Student: The target is an inclusion body protein from Sphingobacterium.

Target sequence: MTKFLMPITPILRLGFRQVKSDRMTPTNVALRQNIDKAVIGTYPNFELDYSKIEISSGSFIGGGATGISASLGLLSINWDVTLNTLYQSKADDQVIILLYQPTANEFMTAPTPPMRADGAIDITIPDHLLGAKGHVWIFFADRKGSKVSGSTYLGEVDLL

Starting minibinder: MSEAQRRFVEELKARLRAAGVSSIRTPEEWAAFVDEFFDEYDRAHPEDADEVPDPDRIYAAFNVFRELQ

Predicted structure:
Amino acid sequence: MTKFLMPITPILRLGFRQVKSDRMTPTNVALRQNIDKAVIGTYPNFELDYSKIEISSGSFIGGGATGISASLGLLSINWDVTLNTLYQSKADDQVIILLYQPTANEFMTAPTPPMRADGAIDITIPDHLLGAKGHVWIFFADRKGSKVSGSTYLGEVDLL
Amino acid sequence: MSEAQRRFVEELKARLRAAGVSSIRTPEEWAAFVDEFFDEYDRAHPEDADEVPDPDRIYAAFNVFRELQ
């Protein structure tokens, strides 16, 4: 688990900043929660349940109904742009998207974070990641990064 | 990218190359590096704060680290 999460430490630092702990950093909170939830099986046959992995935890509103598809070397993701005044969501909130391709053991994200108002993004998949399955997560942060939503696992997609 | 965003990325790359990417081996070491660099950047470039908000910095840190591996 620690080796799996190491590359995405900056993302976890953002995603878990709202979790209060006097004793642990946001990264250590992320590690502890994901060990408890996403590691399945028994020694020596441990596996990861990617659907149980969380890359953020917070009170901010997310993207509602979300969609994901992949075709022609593009990963396409869409979300609900509706604003909620109670949570003070804004058009310029940032959308954090993470792809993991297990065969290559490689994470990637968008080159630039899209805004909530964009409603969709196409991410170009490098050739070396094509031809295998990928796992995708999404969460939302306000523009300053002080509030984050919980993360949504968008599922497994064939990277074509 | 804005000029401020390009400056942030270039200074981050320079700092990471100077430390050596292979010397950062744990999530705690990586998080400490990120915290230290963000603080140093804010002291050196206070005019950039609104142009390089925290989510942009996090994206940059992730992508730069991956690139320099």
């Amino acid at each position: 688990m620690t080796k799996f999460l190491m590359p995405i430490t900056p993302i976890l630092r953002l995603g878990f900043r709202q979790v209060k702990s006097d004793r642990m950093t946001p990264t250590n909170v992320a590690l502890r929660q994901n060990i408890d939830k996403a590691v399945i099986g028994t020694y020596p046959n441990f596996e990861l349940d990617y659907s149980k992995i969380e890359i953020s935890s917070g009170s901010f509103i997310g993207g509602g109904a979300t969609g994901i598809s992949a075709s022609l070397g593009l990963l396409s993701i869409n979300w609900d742009v509706t604003l909620n005044t109670l949570y003070q969501s804004k058009a310029d909130d940032q959308v954090i998207i993470l792809l993991y391709q297990p065969t290559a053991n490689e994470f990637m994200t968008a080159p630039t974070p899209p805004m909530r108002a964009d409603g969709a993004i196409d991410i170009t998949i490098p050739d070396h990641l094509l031809g295998a399955k990928g796992h995708v997560w999404i969460f939302f942060a306000d523009r300053k990064g002080s509030k984050v939503s919980g993360s949504t696992y968008l599922g497994e997609v064939d990277l074509l | 990218m804005s000029e401020a965003q390009r400056r942030f990325v270039e200074e981050l790359k320079a700092r990471l190359r100077a430390a050596g990417v292979s010397s950062i081996r744990t999530p705690e070491e990586w998080a400490a590096f990120v915290d230290e660099f963000f603080d140093e950047y804010d002291r050196a470039h206070p005019e950039d704060a609104d142009e390089v908000p925290d989510p942009d910095r996090i994206y940059a840190a992730f992508n730069v680290f991956r690139e320099l591996q």

Tutor: All structures and binding outcomes here are computed predictions, not laboratory measurements.

Student: What does the edit A61M do in the binder's fourth helix?

Tutor: It is predicted to be severely damaging. Alanine rests against target P10, whereas the methionine candidate has no reliable bound arrangement. There may be too little room for a long side chain.

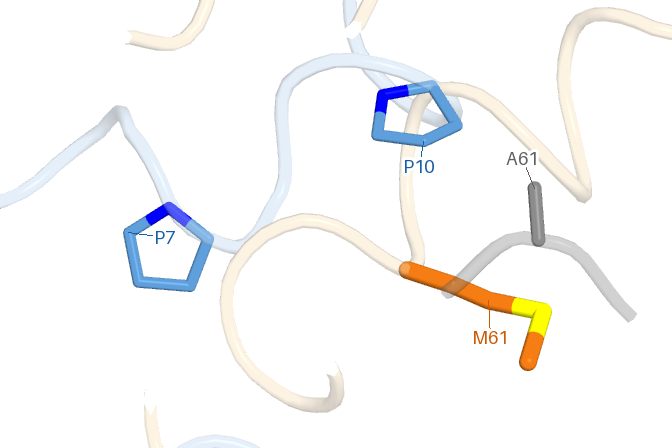
A61M overlaid on the parent pose, with the old side chain gray, the new one orange, and target P7 and P10 blue. Each close-up shows one of several predicted models, with close polar atoms joined by dashes; a bond that most other predictions lack is treated as absent in the text.

Student: And I58R, in the same helix?

Tutor: It is predicted to boost binding greatly, and this candidate becomes the parent sequence. Arginine keeps isoleucine's packing against target P10, I11 and L14 and adds a hydrogen bond to the P10 backbone. Binder D54 also gains a backbone hydrogen bond with target R143. A flexible hydrocarbon stem with a polar tip may suit this spot, despite the positive charges of target R13 and R17 nearby.

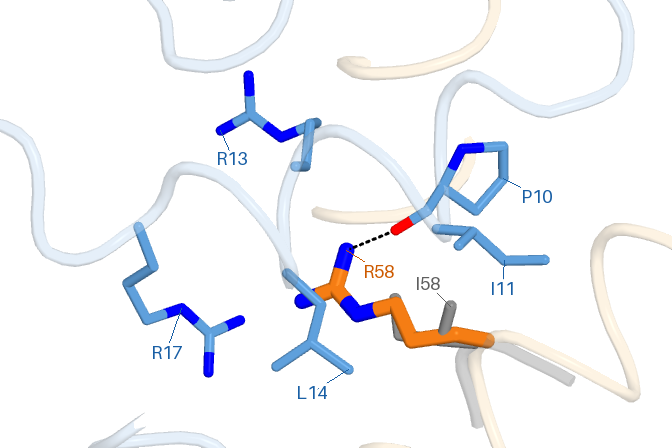
I58R beside target P10, I11, R13, L14 and R17.

Student: What about N63G, further along?

Tutor: It is predicted to be tolerated, leaving the parent sequence as it is. Glycine gives up asparagine's hydrogen bond to the backbone of target A110 and makes no lasting contact, so that bond seems dispensable.

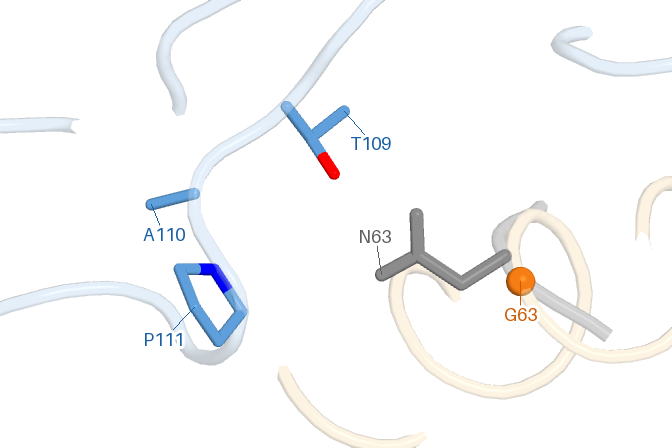
N63G near target T109, A110 and P111.

Student: How does D50P fare in the third helix?

Tutor: The predicted effect is strongly negative. The backbone of binder D50 hydrogen-bonds to target R143, but with proline the binder cannot be placed with confidence. Proline restricts the backbone and lacks an amide hydrogen, so it may distort this stretch.

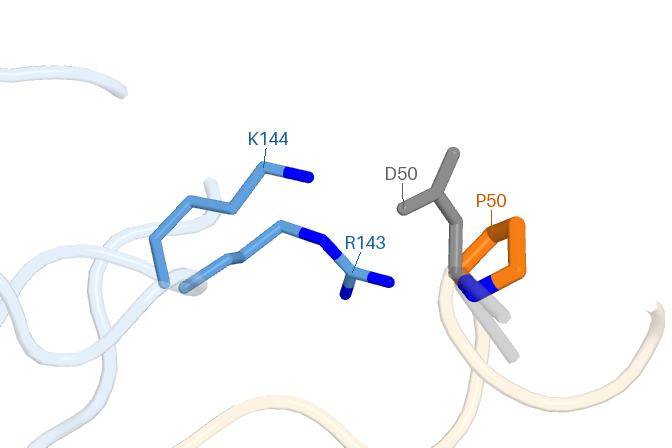
D50P overlaid on the parent pose near target R143 and K144.

Student: What happens with R58F?

Tutor: This candidate is expected to be a weaker binder. Phenylalanine lies against target P10, R13 and L14 but loses the I11 contact and the hydrogen bond to P10. The backbone bonds from binder D50 and D54 to target R143 also go. Removing the charge evidently doesn't make up for these changes.

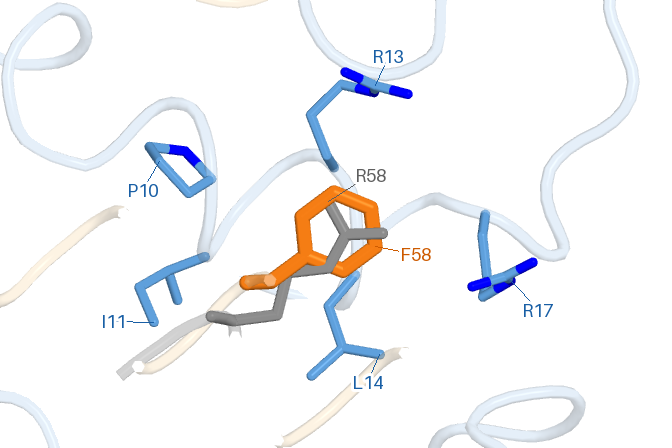
R58F among target P10, I11, R13, L14 and R17.

Student: And Y59W, next door?

Tutor: It is predicted to diminish binding sharply. Tyrosine nestles among target I11, I96, T109, A110, T112 and P113, hydrogen-bonding to T109 and the I97 backbone. Tryptophan yields no dependable complex, perhaps because its larger ring cannot reproduce that fit.

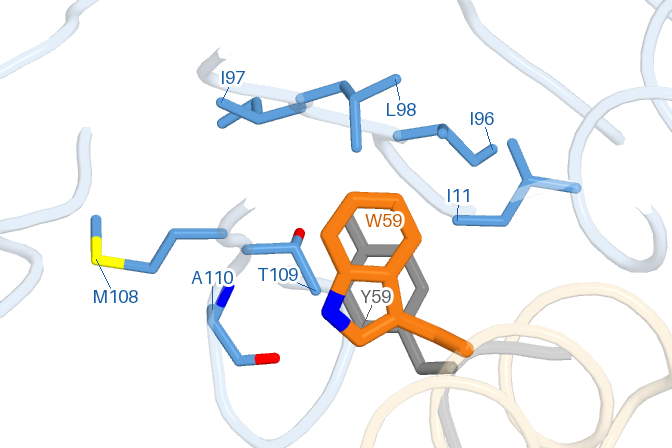
Y59W overlaid on the parent pose near target I11, I96, I97 and T109.

Student: What does reversing a charge with R58D do?

Tutor: The predicted effect is negative. Aspartate forms a salt bridge with target R13 and still touches P10 and L14, but loses I11 and the bond to the P10 backbone. Arginine's reach may matter more here than complementary charge.

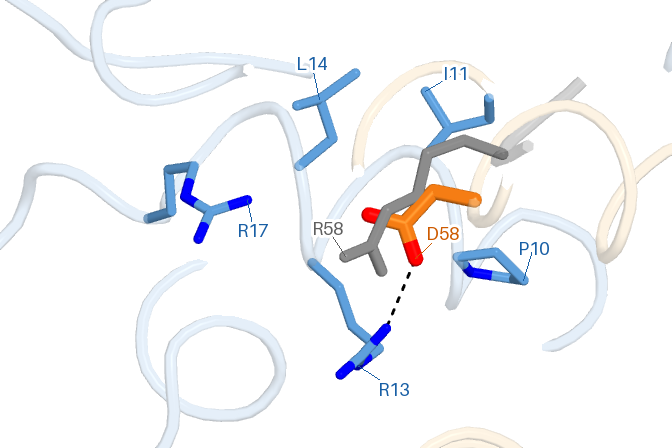
R58D beside target P10, I11, R13, L14 and R17.

Student: How about W30L, in the second helix?

Tutor: The predicted effect is neutral, and the edit is not carried forward. Leucine covers target M6 and P10 as tryptophan does, and adds T9. A smaller hydrophobic side chain appears sufficient.

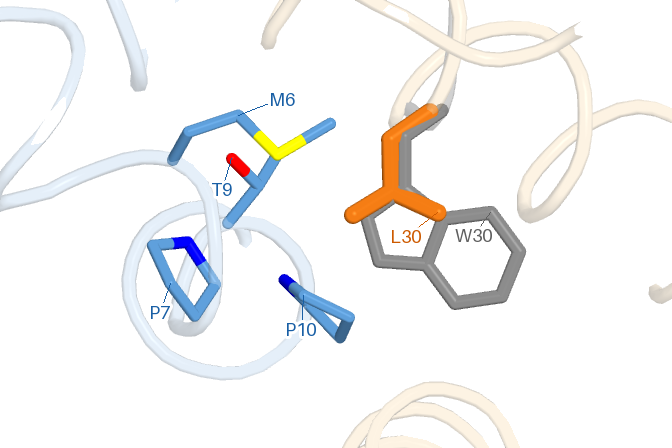
W30L with target M6, P7, T9 and P10.

Student: And F62I, back in the fourth helix?

Tutor: It is predicted to be tolerated, though the parent sequence keeps phenylalanine. That ring spans target P7, I8, I11, F107, M108 and T109, while isoleucine touches I8, P10 and I11. This largely nonpolar patch apparently doesn't require an aromatic partner.

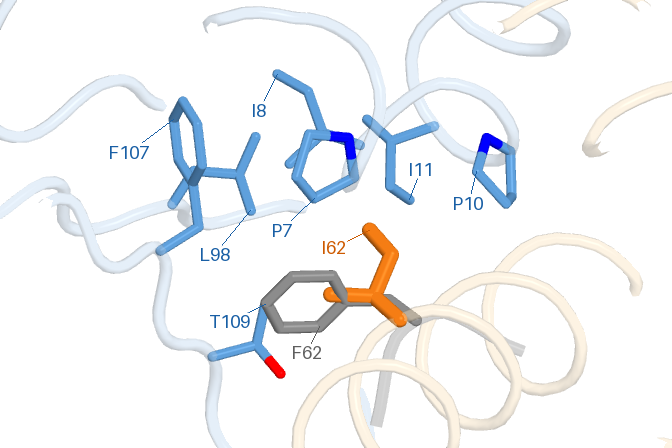
F62I near target P7, I8, P10, I11, F107 and T109.

Student: What comes of D54A, at the start of that helix?

Tutor: Predicted binding is about the same, so the parent sequence stands. Alanine loses the salt bridge to target R17 but retains the backbone bond with R143 and contact with K144. Binder P55 gains packing against target P113 and R143, which may offset the loss.

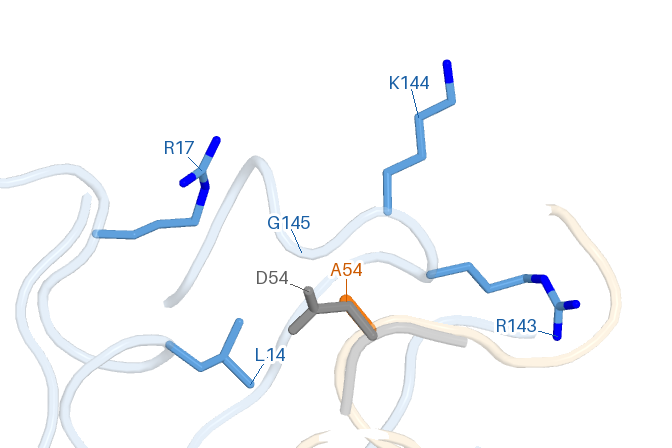
D54A beside target R17, R143, K144 and G145.

Student: What about Y59T?

Tutor: This candidate is expected to be a much weaker binder. Tyrosine's broad packing and its bonds to target I97 and T109 give way to an uncertain binding arrangement. Threonine also has a hydroxyl, but may be too short to supply contacts that this parent sequence relies on.

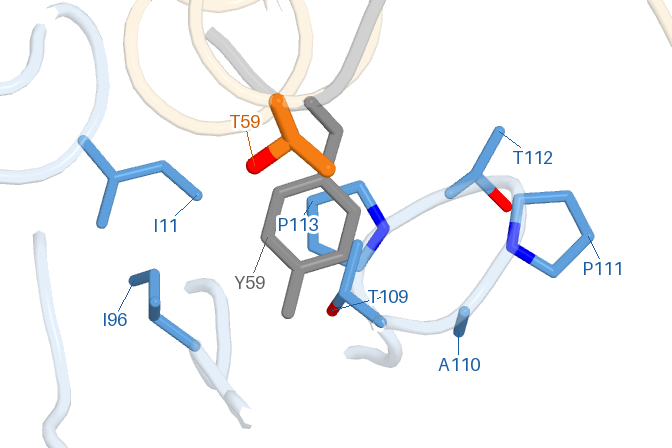
Y59T overlaid on the parent pose near target I96, T109, T112 and P113.

Student: How does R58Y compare?

Tutor: It is predicted to diminish binding. Like phenylalanine, tyrosine meets target P10, R13 and L14, without arginine's I11 contact or bond to P10. Binder D50 and P53 also lose their hold on target R143. A rigid ring may seat the binder less well.

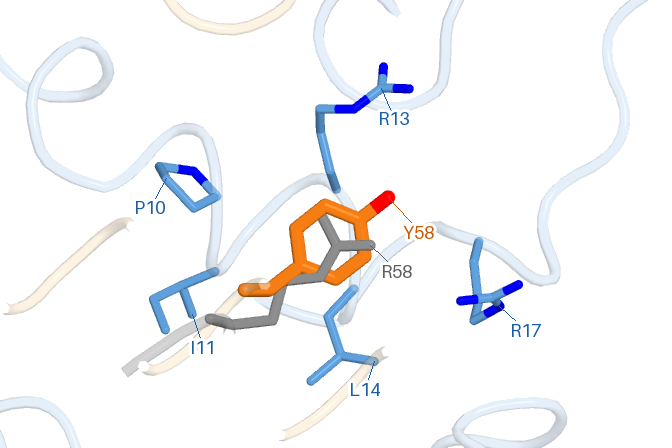
R58Y among target P10, I11, R13, L14 and R17.

Student: And D56F, early in the fourth helix?

Tutor: It is predicted to be advantageous, and joins I58R in the parent sequence. Aspartate touches only target P113, while phenylalanine covers both T112 and P113. Binder M1 and P55 gain contacts too, though binder D54 loses its backbone bond with target R143. The ring probably suits the nonpolar faces of proline and threonine better than a carboxylate does.

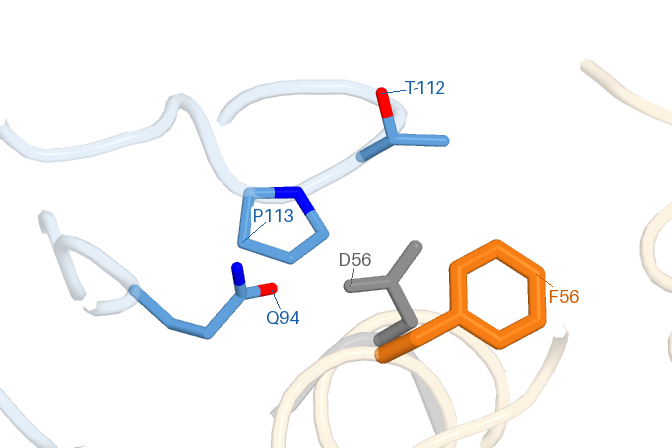
D56F near target Q94, T112 and P113.

Student: What does Y59V do on this parent sequence?

Tutor: It is predicted to be tolerated, but is not adopted. Tyrosine here bonds to the backbones of target V95 and I97 and packs widely, whereas valine keeps only P113. Those contacts don't explain why valine passes when the similarly sized threonine fares so poorly. Binder F56 may now provide support nearby, but the two edits sit on different parent sequences, so that remains a guess.

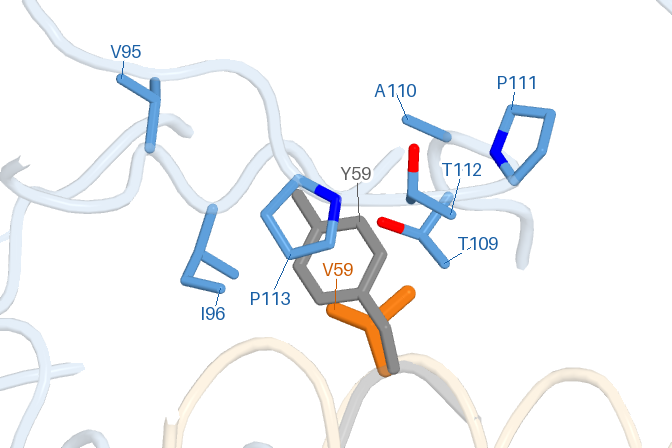
Y59V with target V95, I96, T109, T112 and P113.

Student: And R58Y, now alongside binder F56?

Tutor: The predicted effect is strongly negative. Tyrosine again trades target I11 for R13, and binder F56 loses contact with target T112 and P113, suggesting a shifted helix. Arginine has no hydrogen bond to target P10 in this parent sequence, so that bond alone cannot explain its advantage.

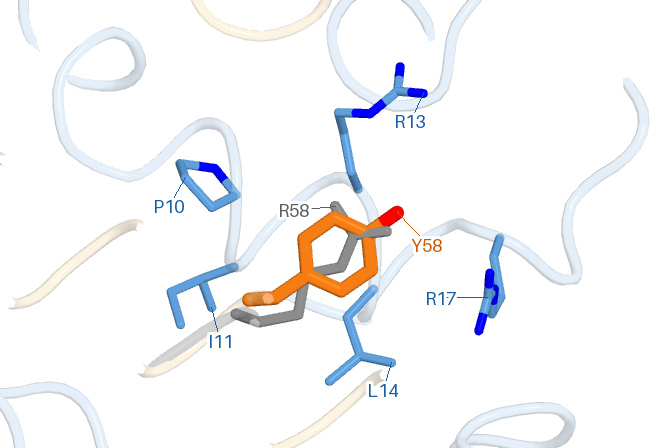
R58Y beside target P10, I11, R13, L14 and R17.

Student: What happens with D54K?

Tutor: It is predicted to be damaging. Lysine gains a backbone bond with target R143 and contact with K144, but forfeits the salt bridge to R17. Since alanine loses that bridge harmlessly on the earlier parent sequence, the likelier problem is adding positive charge among these basic target residues.

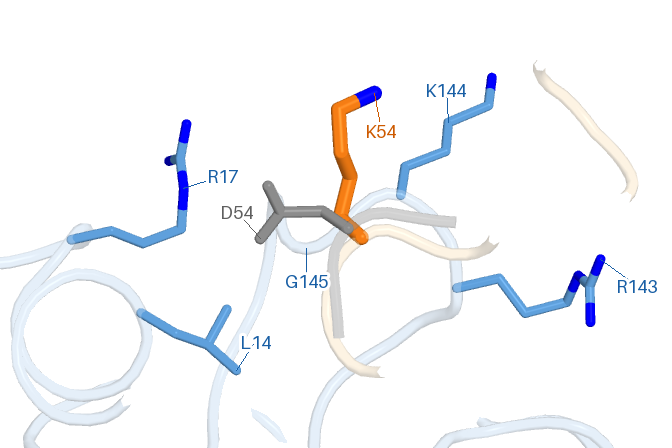
D54K near target R17, R143, K144 and G145.

Student: How does F62L fare?

Tutor: Binding is predicted to be essentially unchanged, and phenylalanine stays. Leucine loses target F107 but preserves packing against P7, I8, I11, M108 and T109. As with isoleucine, hydrophobic bulk seems to be enough.

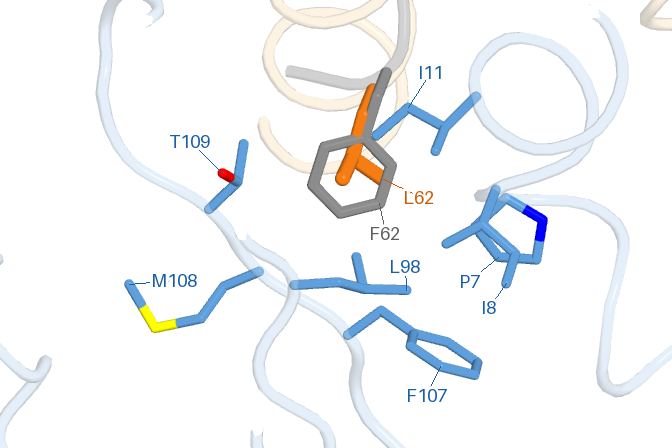
F62L among target P7, I8, I11, F107, M108 and T109.

Student: And F62R?

Tutor: It is predicted to diminish binding greatly. Phenylalanine fills the patch around target I8, I11 and M108, but with arginine no convincing complex emerges. Burying a charge among those nonpolar residues is probably costly.

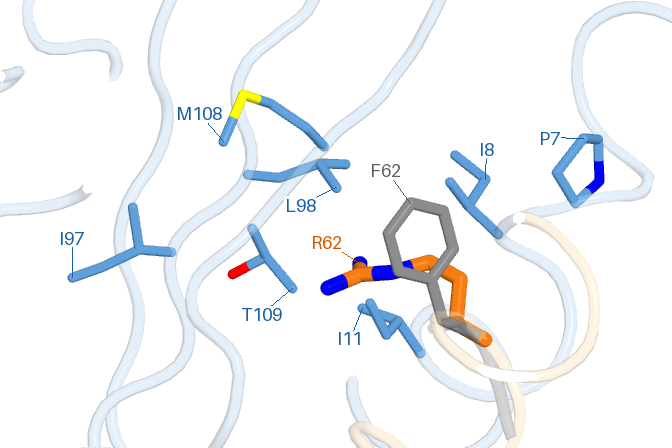
F62R overlaid on the parent pose near target P7, I8, I11 and M108.

Student: Which candidate is best overall?

Tutor: The one carrying I58R and D56F. It is expected to be a much stronger binder than the start, and its interface is predicted with confidence.

Its sequence: MSEAQRRFVEELKARLRAAGVSSIRTPEEWAAFVDEFFDEYDRAHPEDADEVPDPFRRYAAFNVFRELQ

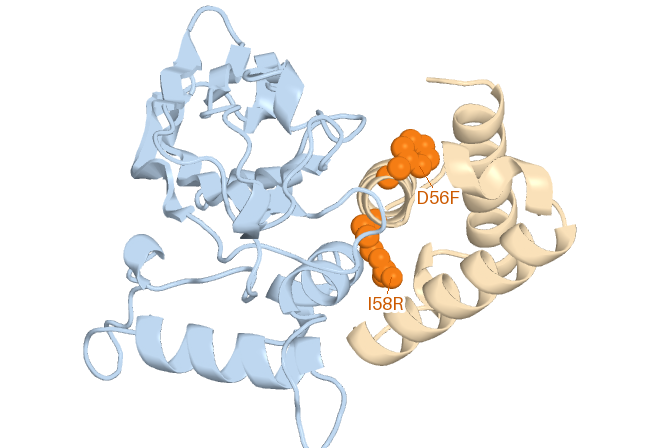
The final complex, with the target pale blue, the binder pale orange, and the side chains from D56F and I58R as orange spheres.

Student: So what does this target want from a binder?

Tutor: The predictions favor an interface carried mainly by the binder's fourth helix. At position 58 they prefer arginine, lying along target P10, I11 and L14, over isoleucine, aspartate, phenylalanine or tyrosine. At 56 they prefer phenylalanine to aspartate, against target T112 and P113. Position 62 calls for a hydrophobic side chain, with phenylalanine, leucine and isoleucine all serving, and position 30 in the second helix accepts tryptophan or leucine. Tyrosine is the dependable choice at 59, although valine is tolerated with binder F56 present.

They argue against proline at binder position 50, lysine at 54, methionine in place of the small alanine at 61, and arginine at 62. Tryptophan and threonine at 59 are also disfavored, at least without F56.